# Substitutions in a minibinder against a Candidatus Accumulibacter DNA helicase

Target sequence: MPSRLITTWSEHDSAVQEILDLSPSTLQVFDEDLSPLKLENPERIAALNRLLAFGQEGRQLTIVVQKTDFVRQYSPQLLKLLRVYSPTLRIIHAPPHLDALKDSLLIADGRHALVRFHRDHARSRLIIDESQECKPYLKRFEEILGEGGDPISAITLGL

Starting binder, 71 residues: SKREELKRKIRELEALLDTPDYESLAPMFPLPFTEEDVDADDITDDELDAIYDNVLGHRPVAIEFYRRRNQ

Predicted starting complex, target first:
Amino acid sequence: MPSRLITTWSEHDSAVQEILDLSPSTLQVFDEDLSPLKLENPERIAALNRLLAFGQEGRQLTIVVQKTDFVRQYSPQLLKLLRVYSPTLRIIHAPPHLDALKDSLLIADGRHALVRFHRDHARSRLIIDESQECKPYLKRFEEILGEGGDPISAITLGL
Amino acid sequence: SKREELKRKIRELEALLDTPDYESLAPMFPLPFTEEDVDADDITDDELDAIYDNVLGHRPVAIEFYRRRNQ
């Protein structure tokens, strides 16, 4: 299946839901603050809970954010999932030397990806069921994750 | 043109990452967009400016990756 160009926020929102509806066992997210992904929507919380509670052995959800304010202030259901499912769910505050990166990555099962070229625009590439096309983005995510950062925990947030 | 300048900057960054002194960095950091993405018929100047901003951000990041991995 060929990759698709996403050019509007409505298409971006549909692409996020499309990936989650594929019921992935692994999900990697790199984003400024998660706000465009609208993870607090009930359908999206349900999809994350399905991955975390009922997914296959080896399931993992790893989230790297450049800013933590949106998660801390506006993501109570996601934080509830973090409290219940750590370390299967991890949310990491990226180190500051990555601040100049402006893209967003949503990668599922190493074969689906939504790659948004800049945080200020919806323009993205959507890859469905194409492992070879996802390999560079998964490598990019693993390098970002490998730079470390500070895990967010429910205890640190006073939850 | 803005597109051609951006394509040149993408090539320059990719060439930097492929040099022997950056060999350990070259597989690390595939860019999230290609020249074909920049050539899209419907891409706006604001979108090109945004992509350019992200391309420029990769240079200091790549330098810091190198420094941290050679300590």
């Amino acid at each position: 299946m060929p990759s698709r160009l996403i050019t509007t926020w409505s298409e971006h929102d549909s692409a996020v839901q499309e990936i989650l509806d594929l019921s992935p066992s692994t999900l990697q997210v790199f984003d400024e603050d998660l706000s465009p992904l609208k993870l607090e929507n009930p359908e999206r919380i349900a999809a994350l809970n399905r991955l975390l509670a009922f997914g296959q052995e080896g399931r993992q959800l790893t989230i790297v954010v450049q800013k933590t304010d949106f998660v801390r202030q506006y993501s109570p259901q996601l934080l509830k999932l973090l409290r219940v499912y750590s370390p299967t769910l991890r949310i990491i505050h990226a180190p500051p030397h990555l601040d100049a990166l402006k893209d967003s990555l949503l990668i599922a099962d190493g074969r689906h990806a939504l790659v948004r070229f800049h945080r200020d625009h919806a323009r993205s590439r959507l890859i469905i069921d194409e492992s070879q096309e996802c390999k560079p983005y998964l490598k990019r995510f693993e390098e970002i994750l490998g730079e470390g950062g500070d895990p967010i925990s429910a205890i640190t947030l006073g939850l | 043109s803005k597109r051609e300048e951006l394509k040149r900057k993408i090539r320059e960054l990719e060439a930097l990452l492929d040099t022997p002194d950056y060999e350990s960095l070259a597989p690390m950091f595939p860019l999230p967009f290609t020249e074909e993405d920049v050539d899209a018929d419907d891409i706006t100047d604001d979108e090109l400016d945004a992509i350019y901003d992200n391309v420029l951000g990769h240079r200091p990041v790549a330098i810091e990756f190198y420094r941290r991995r050679n300590q």

The site on the helicase has three parts. Target Phe117, His118, His121, Arg123 and Arg125 lie on strands and a loop, and face the middle of the binder. The target stretch from His97 to Asp103 lies mainly against the binder's fourth helix. A target helix running through Pro136, Arg140 and Glu147 meets binder residues 28 to 32 and the far end of that fourth helix.

All structures and binding outcomes here come from computed predictions, not from measurement. Each trial alters the best design so far, called the parent, and is compared with it.

## Trial 1: Phe29 to Val and Leu31 to Arg

Both positions lie in the loop after the binder's second helix. Phe29 rests against target Leu101 and Arg140, while Leu31 only grazes target Tyr137 and Arg140. With these substitutions, predicted binding suffers badly, and the parent stays.

Val29 loses Leu101 and hardly reaches Arg140, Arg31 gains nothing, and binder Asn54 loses hydrogen bonds to target Lys102 and Asp103. Lost aromatic packing or a positive charge near Arg140 could be responsible, but the trial cannot separate them.

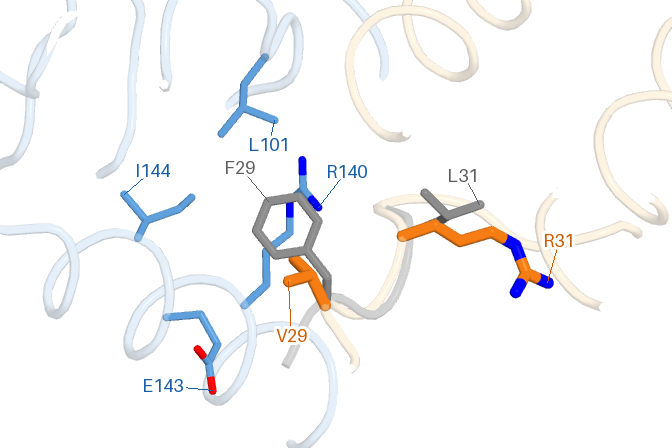
Phe29 to Val and Leu31 to Arg, with old side chains gray, new ones orange, and target Leu101, Arg140, Glu143 and Ile144 blue. These views use one predicted model apiece and draw its polar contacts as dashes; the text counts only contacts that most of the models share.

## Trial 2: Asp37 to Arg

Asp37, in the binder's third helix, touches target Phe117 and forms a salt bridge with target Arg125. Following the change to Arg, predicted binding is greatly reduced, and the substitution is dropped.

The variant cannot be placed reliably on the target. Reversing the charge probably turns an attraction to Arg125 into repulsion.

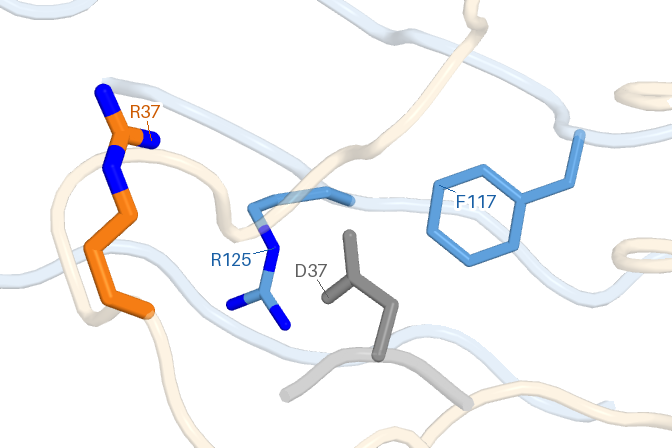
Asp37 to Arg, laid onto the parent's pose, beside target Phe117 and Arg125.

## Trial 3: Ile51 to Met

Ile51, in the binder's fourth helix, lies against target Phe117. Substituting Met renders the binder more potent at binding in the prediction, and this variant becomes the parent.

Met51 touches the same ring, so the contacts do not explain the gain. Its flexible, unbranched side chain may fit there more comfortably.

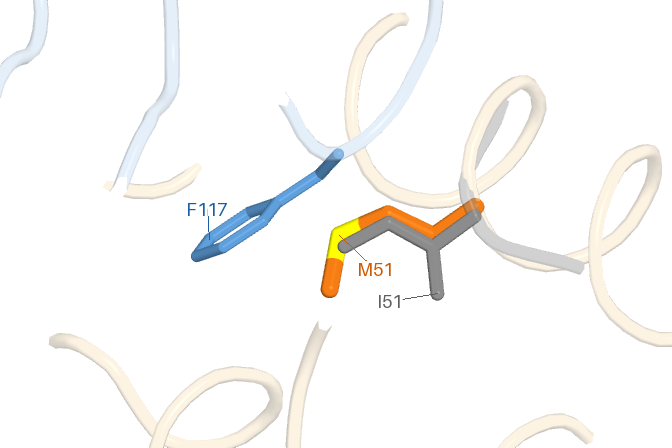
Ile51 to Met beside target Phe117.

## Trial 4: Phe33 to Asp

Binder loop residue Phe33 also presses on target Phe117. If it becomes Asp, the complex is expected to form far less readily, so Phe33 stays.

No dependable bound arrangement emerges. Asp probably removes useful ring-to-ring packing while setting a charge against a nonpolar surface.

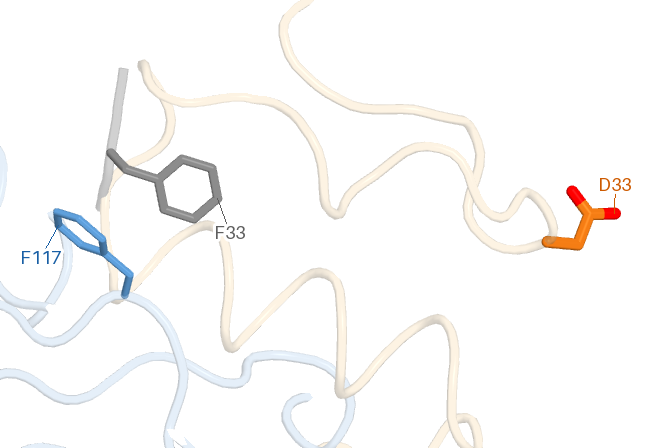
Phe33 to Asp, laid onto the parent's pose, beside target Phe117.

## Trial 5: Asp46 to Gln and Gly57 to Trp

In the binder's fourth helix, Asp46 makes a backbone hydrogen bond to target His121, and Gly57 just brushes target Ala100. The predicted effect of the two substitutions is much weaker binding, and neither is kept.

Gln46 retains only a faint contact with His121. Trp57 leans on Ala100, but neighbouring binder His58 stops packing against target Arg140. The lost hydrogen bond, the added bulk or both may be to blame.

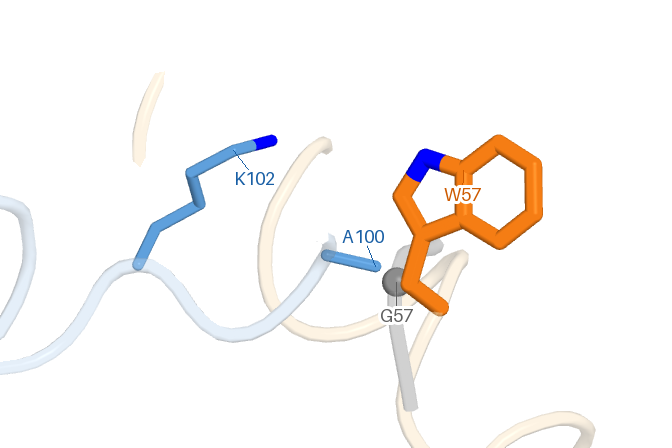
Gly57 to Trp beside target Ala100 and Lys102.

## Trial 6: Ala40 to Tyr

Ala40 sits in the loop before the binder's fourth helix, in marginal contact with target Arg123. The Tyr40 variant is predicted to bind far worse and is set aside.

Its position on the target is uncertain, leaving no contacts to interpret. A large ring may disturb the loop that presents binder Asp42 and Ile43 to Arg123.

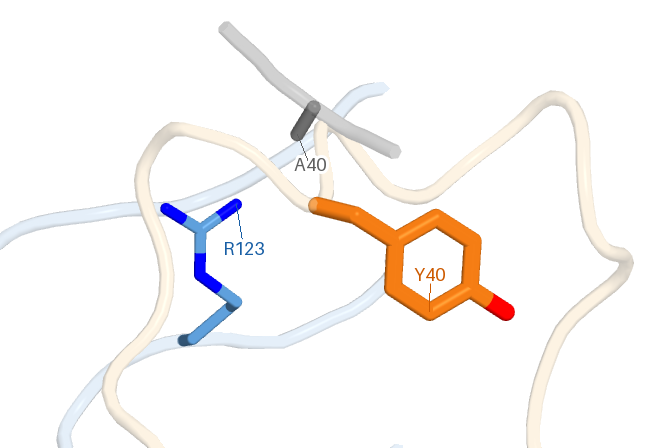
Ala40 to Tyr beside target Arg123.

## Trial 7: Val61 to Trp

Val61, in the binder's fourth helix, nestles against target Leu98 and Leu101. With Trp in its place, computed binding suffers greatly, and Val61 stays.

Trp61 touches the same leucines, so the contacts alone do not account for the loss. The indole may be too large for a space that suits valine.

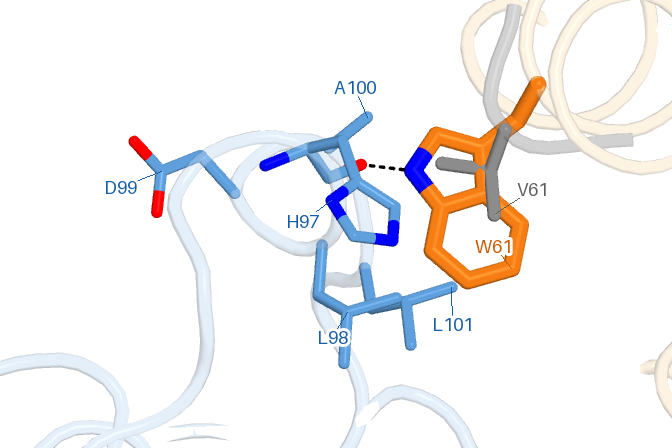
Val61 to Trp beside target His97, Leu98, Asp99, Ala100 and Leu101.

## Trial 8: Pro60 to Lys

Pro60 lies within the binder's fourth helix and has no consistent contact with the target. Following the change to Lys, predicted binding is enhanced, and Lys60 joins Met51 in the parent.

Lys60 rests on target Ala100. Binder Pro27 now meets target Lys139, and binder Met28 gains target Leu98 and a backbone hydrogen bond to target Arg140. Binder His58 lets go of Arg140, and binder Asp46 loses its bond to target His121. Proline interrupts a helix's hydrogen bonding, so its removal may let the binder settle better, and could matter as much as the lysine itself.

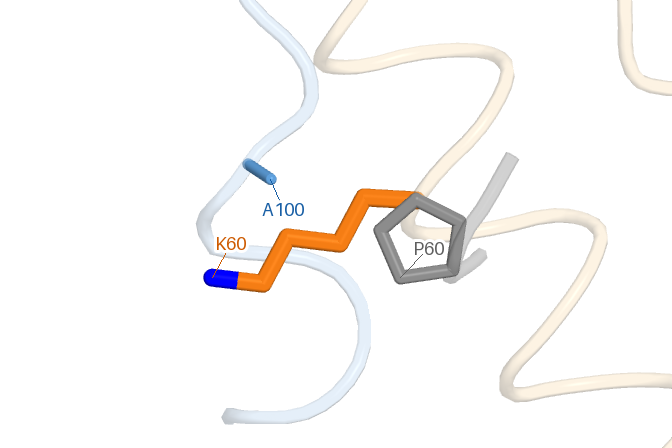
Pro60 to Lys beside target Ala100.

## Trial 9: Val61 to Trp, next to Lys60

In the new parent, Val61 contacts target Leu98, Ala100 and Leu101. Substituting Trp renders the modelled binder less potent at binding, and the parent stands.

Trp61 keeps the leucines and reaches target Glu143 and Glu147, but loses Ala100, while binder Met28 loses target Leu98 and Ile144. The ring may crowd Met28 aside. Trp fares poorly in both backgrounds, which suggests a size limit here.

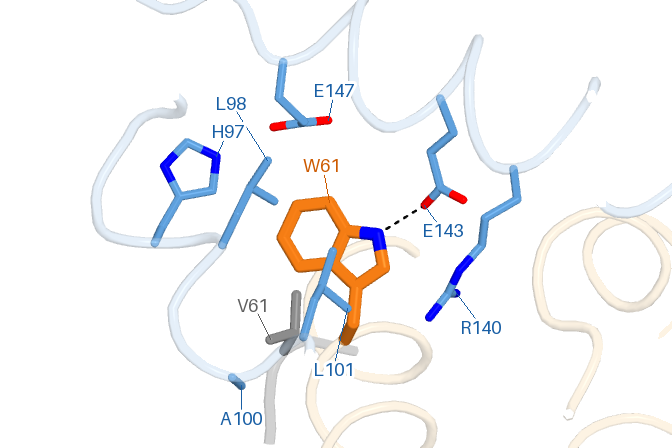
Val61 to Trp among target His97, Leu98, Ala100, Leu101, Arg140, Glu143 and Glu147.

## Trial 10: Pro30 to Tyr

Binder loop residue Pro30 sits against target Pro136, Tyr137 and Arg140. If it becomes Tyr, the complex is expected to form about as readily, and the parent keeps Pro30.

Tyr30 holds Pro136 and Tyr137 but not Arg140. Binder Leu31 loses its backbone hydrogen bond to Tyr137, while binder His58 gains a hydrogen bond to Arg140 and binder Phe29 regains target Leu101. Gains and losses appear to cancel.

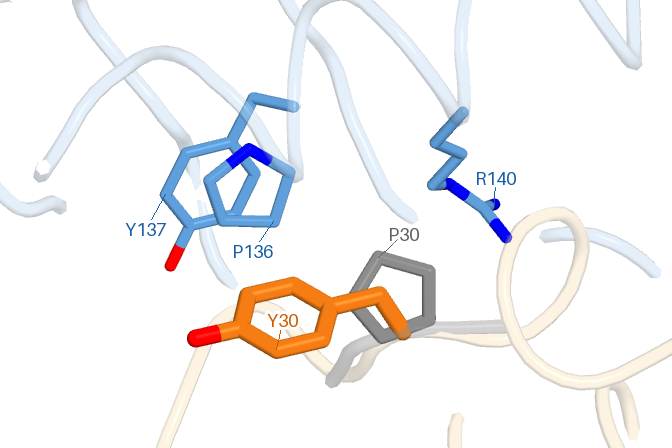
Pro30 to Tyr beside target Pro136, Tyr137 and Arg140.

## Trial 11: Leu31 to Phe

Leu31, next along the binder loop, hydrogen-bonds to target Tyr137 through its backbone. The expected effect of Phe here is weaker binding, so Leu31 stays.

The backbone bond survives and binder Asp46 regains its bond to target His121, but binder Met28 loses target Leu98. The cause is unclear, though the larger side chain may shift the loop.

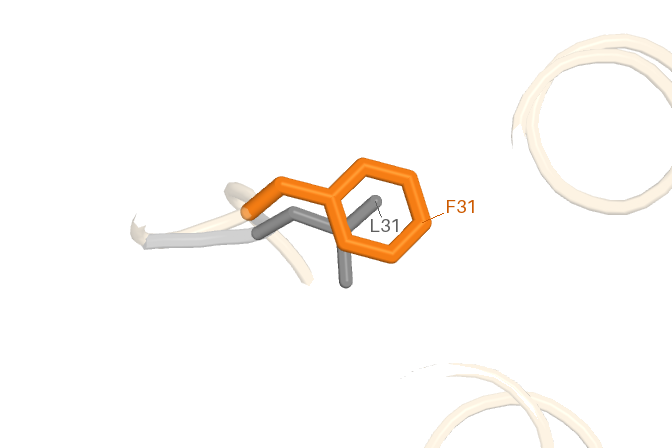
Leu31 to Phe, with no target residue near enough to be drawn.

## Trial 12: Glu47 to His

Glu47, early in the binder's fourth helix, touches target His121 and Arg123 and forms a salt bridge with the latter. The His47 variant is predicted to bind about as well and is not carried forward.

His47 touches both residues without the salt bridge, and binder Met51 slips off target Phe117. The bridge seems dispensable, perhaps because binder Asp42 also pairs with Arg123.

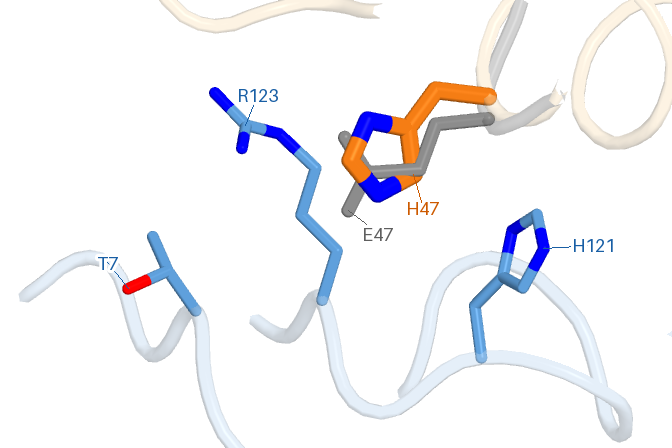
Glu47 to His beside target Thr7, His121 and Arg123.

## Trial 13: Gly57 to Tyr

Gly57, midway along the binder's fourth helix, only skims target Ala100 and Leu101. With Tyr here, predicted binding suffers, and glycine is retained.

Tyr57 lies against target Ala100 and Lys102. However, binder Lys60 loses Ala100, and binder Asp53 no longer packs against Lys102 or target His118. The ring seems to displace its neighbours, a reading that also fits the earlier variant containing Trp57.

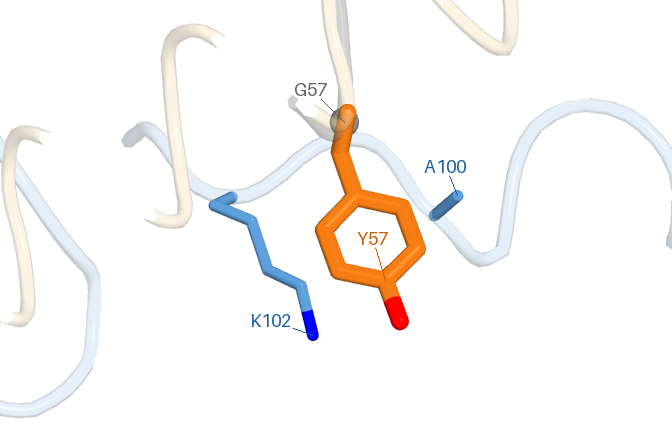
Gly57 to Tyr beside target Ala100 and Lys102.

## Trial 14: Ile43 to Lys

Binder loop residue Ile43 leans on target Arg123. Substituting Lys leaves the binder neither more nor less potent in predicted binding, and Ile43 stays.

Lys43 still touches Arg123, although binder Glu47 stops packing there and binder Asp37 leaves target Phe117. Lysine's carbon chain may stand in for isoleucine while its charge points toward solvent.

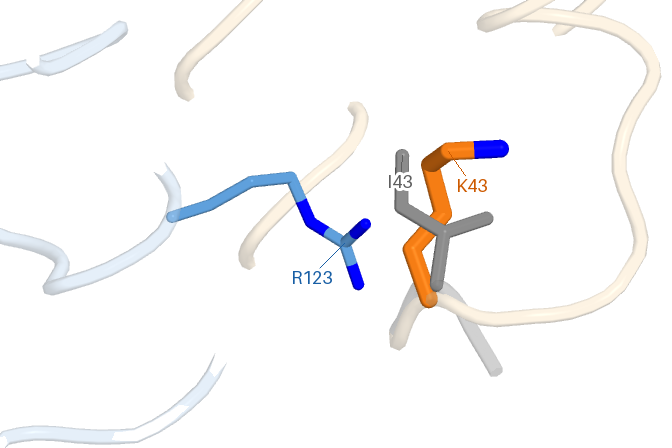
Ile43 to Lys beside target Arg123.

## Trial 15: Pro27 to His

Pro27, in the binder's second helix, contacts target Lys139. If it becomes His, the complex is predicted to form about as readily, and the parent is unchanged.

His27 keeps that contact. Binder Met28 loses target Leu98, while binder Glu64 meets target His97 and binder Arg69 pairs with target Glu143. These shifts may offset one another.

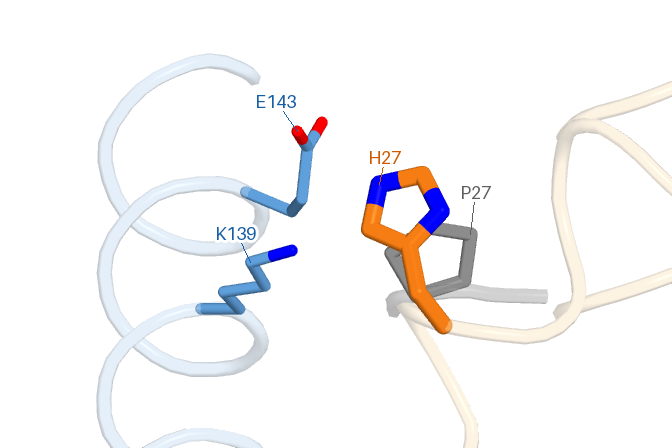
Pro27 to His beside target Lys139 and Glu143.

## Trial 16: Asn54 to Thr and Phe65 to Ile

Both residues belong to the binder's fourth helix. Asn54 touches target Lys102 and hydrogen-bonds to the backbone of target Phe117, while Phe65 lies against target His97, Leu98 and Glu147. The predicted effect of the pair is stronger binding, and both enter the parent.

Thr54 keeps only the hydrogen bond, and Ile65 only Glu147. Binder Met28 gains Glu147, and binder Pro32 gains target Asp103. Smaller side chains may let that segment draw closer, but neither substitution can be credited alone.

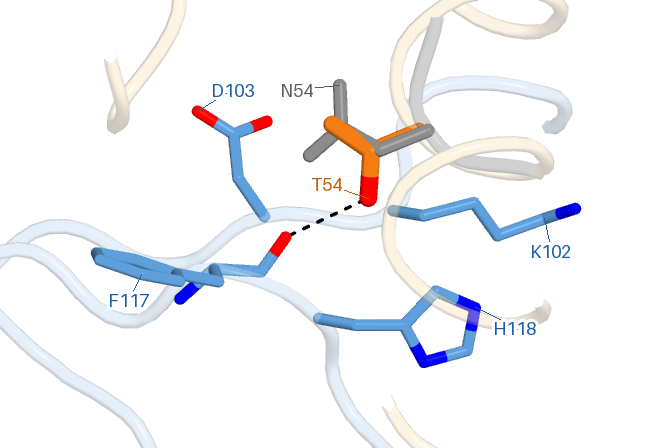
Asn54 to Thr beside target Lys102, Asp103, Phe117 and His118.

## Trial 17: Glu47 to Asp

Binder Glu47 still contacts target His121 and forms its salt bridge with target Arg123. The Asp47 variant is computed to bind about as well, and Glu47 stays.

The shorter acid keeps the bridge but loses His121, and binder Ile43 leaves Arg123. Together with the His47 result, this suggests a tolerant position.

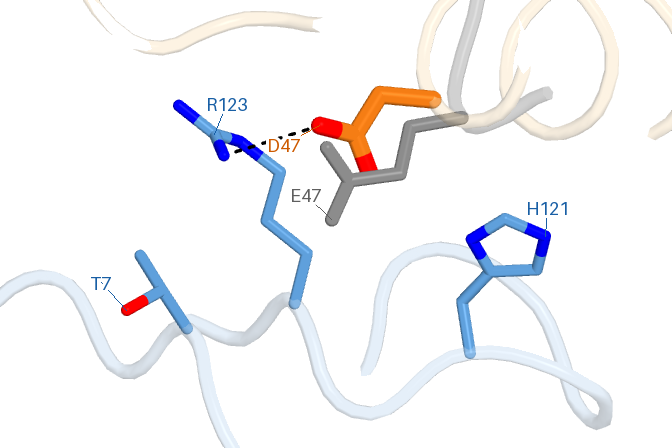
Glu47 to Asp beside target Thr7, His121 and Arg123.

## The resulting design

The best design carries Ile51 to Met, Asn54 to Thr, Pro60 to Lys and Phe65 to Ile. It is predicted to bind far better than the start, and its interface is modelled with confidence.

Final binder: SKREELKRKIRELEALLDTPDYESLAPMFPLPFTEEDVDADDITDDELDAMYDTVLGHRKVAIEIYRRRNQ

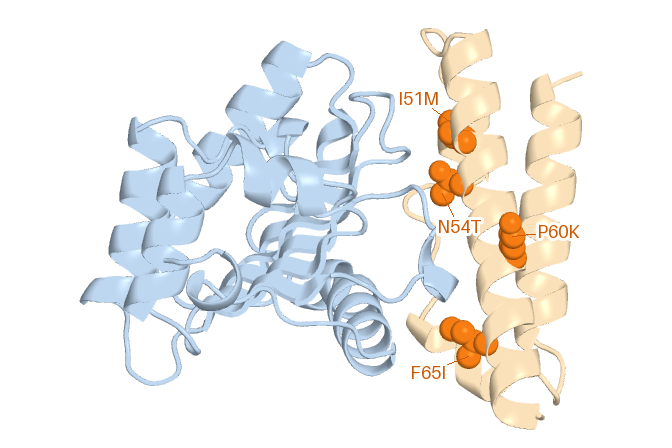
The whole final complex, with the target pale blue, the binder pale orange and side chains that differ from the start as orange spheres.

## What this target wants from a binder

The predictions favor nonpolar cover for target Phe117, from binder Pro32, Phe33 and Met51, with Thr54 hydrogen-bonding to its backbone. Around it, they favor acids facing the target's basic residues: binder Asp37 at Arg125, Asp42 at Arg123 and Asp53 at Lys102. Of those acids, only Asp37 is tested directly.

Target Leu98 and Leu101 suit a compact hydrophobic residue at binder position 61, on a helix with Lys rather than Pro at 60. Binder Met28, Pro30 and the backbone of Leu31 hold the target helix around Arg140. Ile65 meets target Glu147 and is favored together with Thr54. Binder positions 27, 30, 43 and 47 accept the alternatives tried without gain.

The predictions argue against a positive charge at binder position 37, an acid at 33, Val29 combined with Arg31, and aromatic rings at 31, 40, 57 or 61. At 57 and 61, a large ring can add contacts of its own while other binder residues lose theirs and predicted binding falls.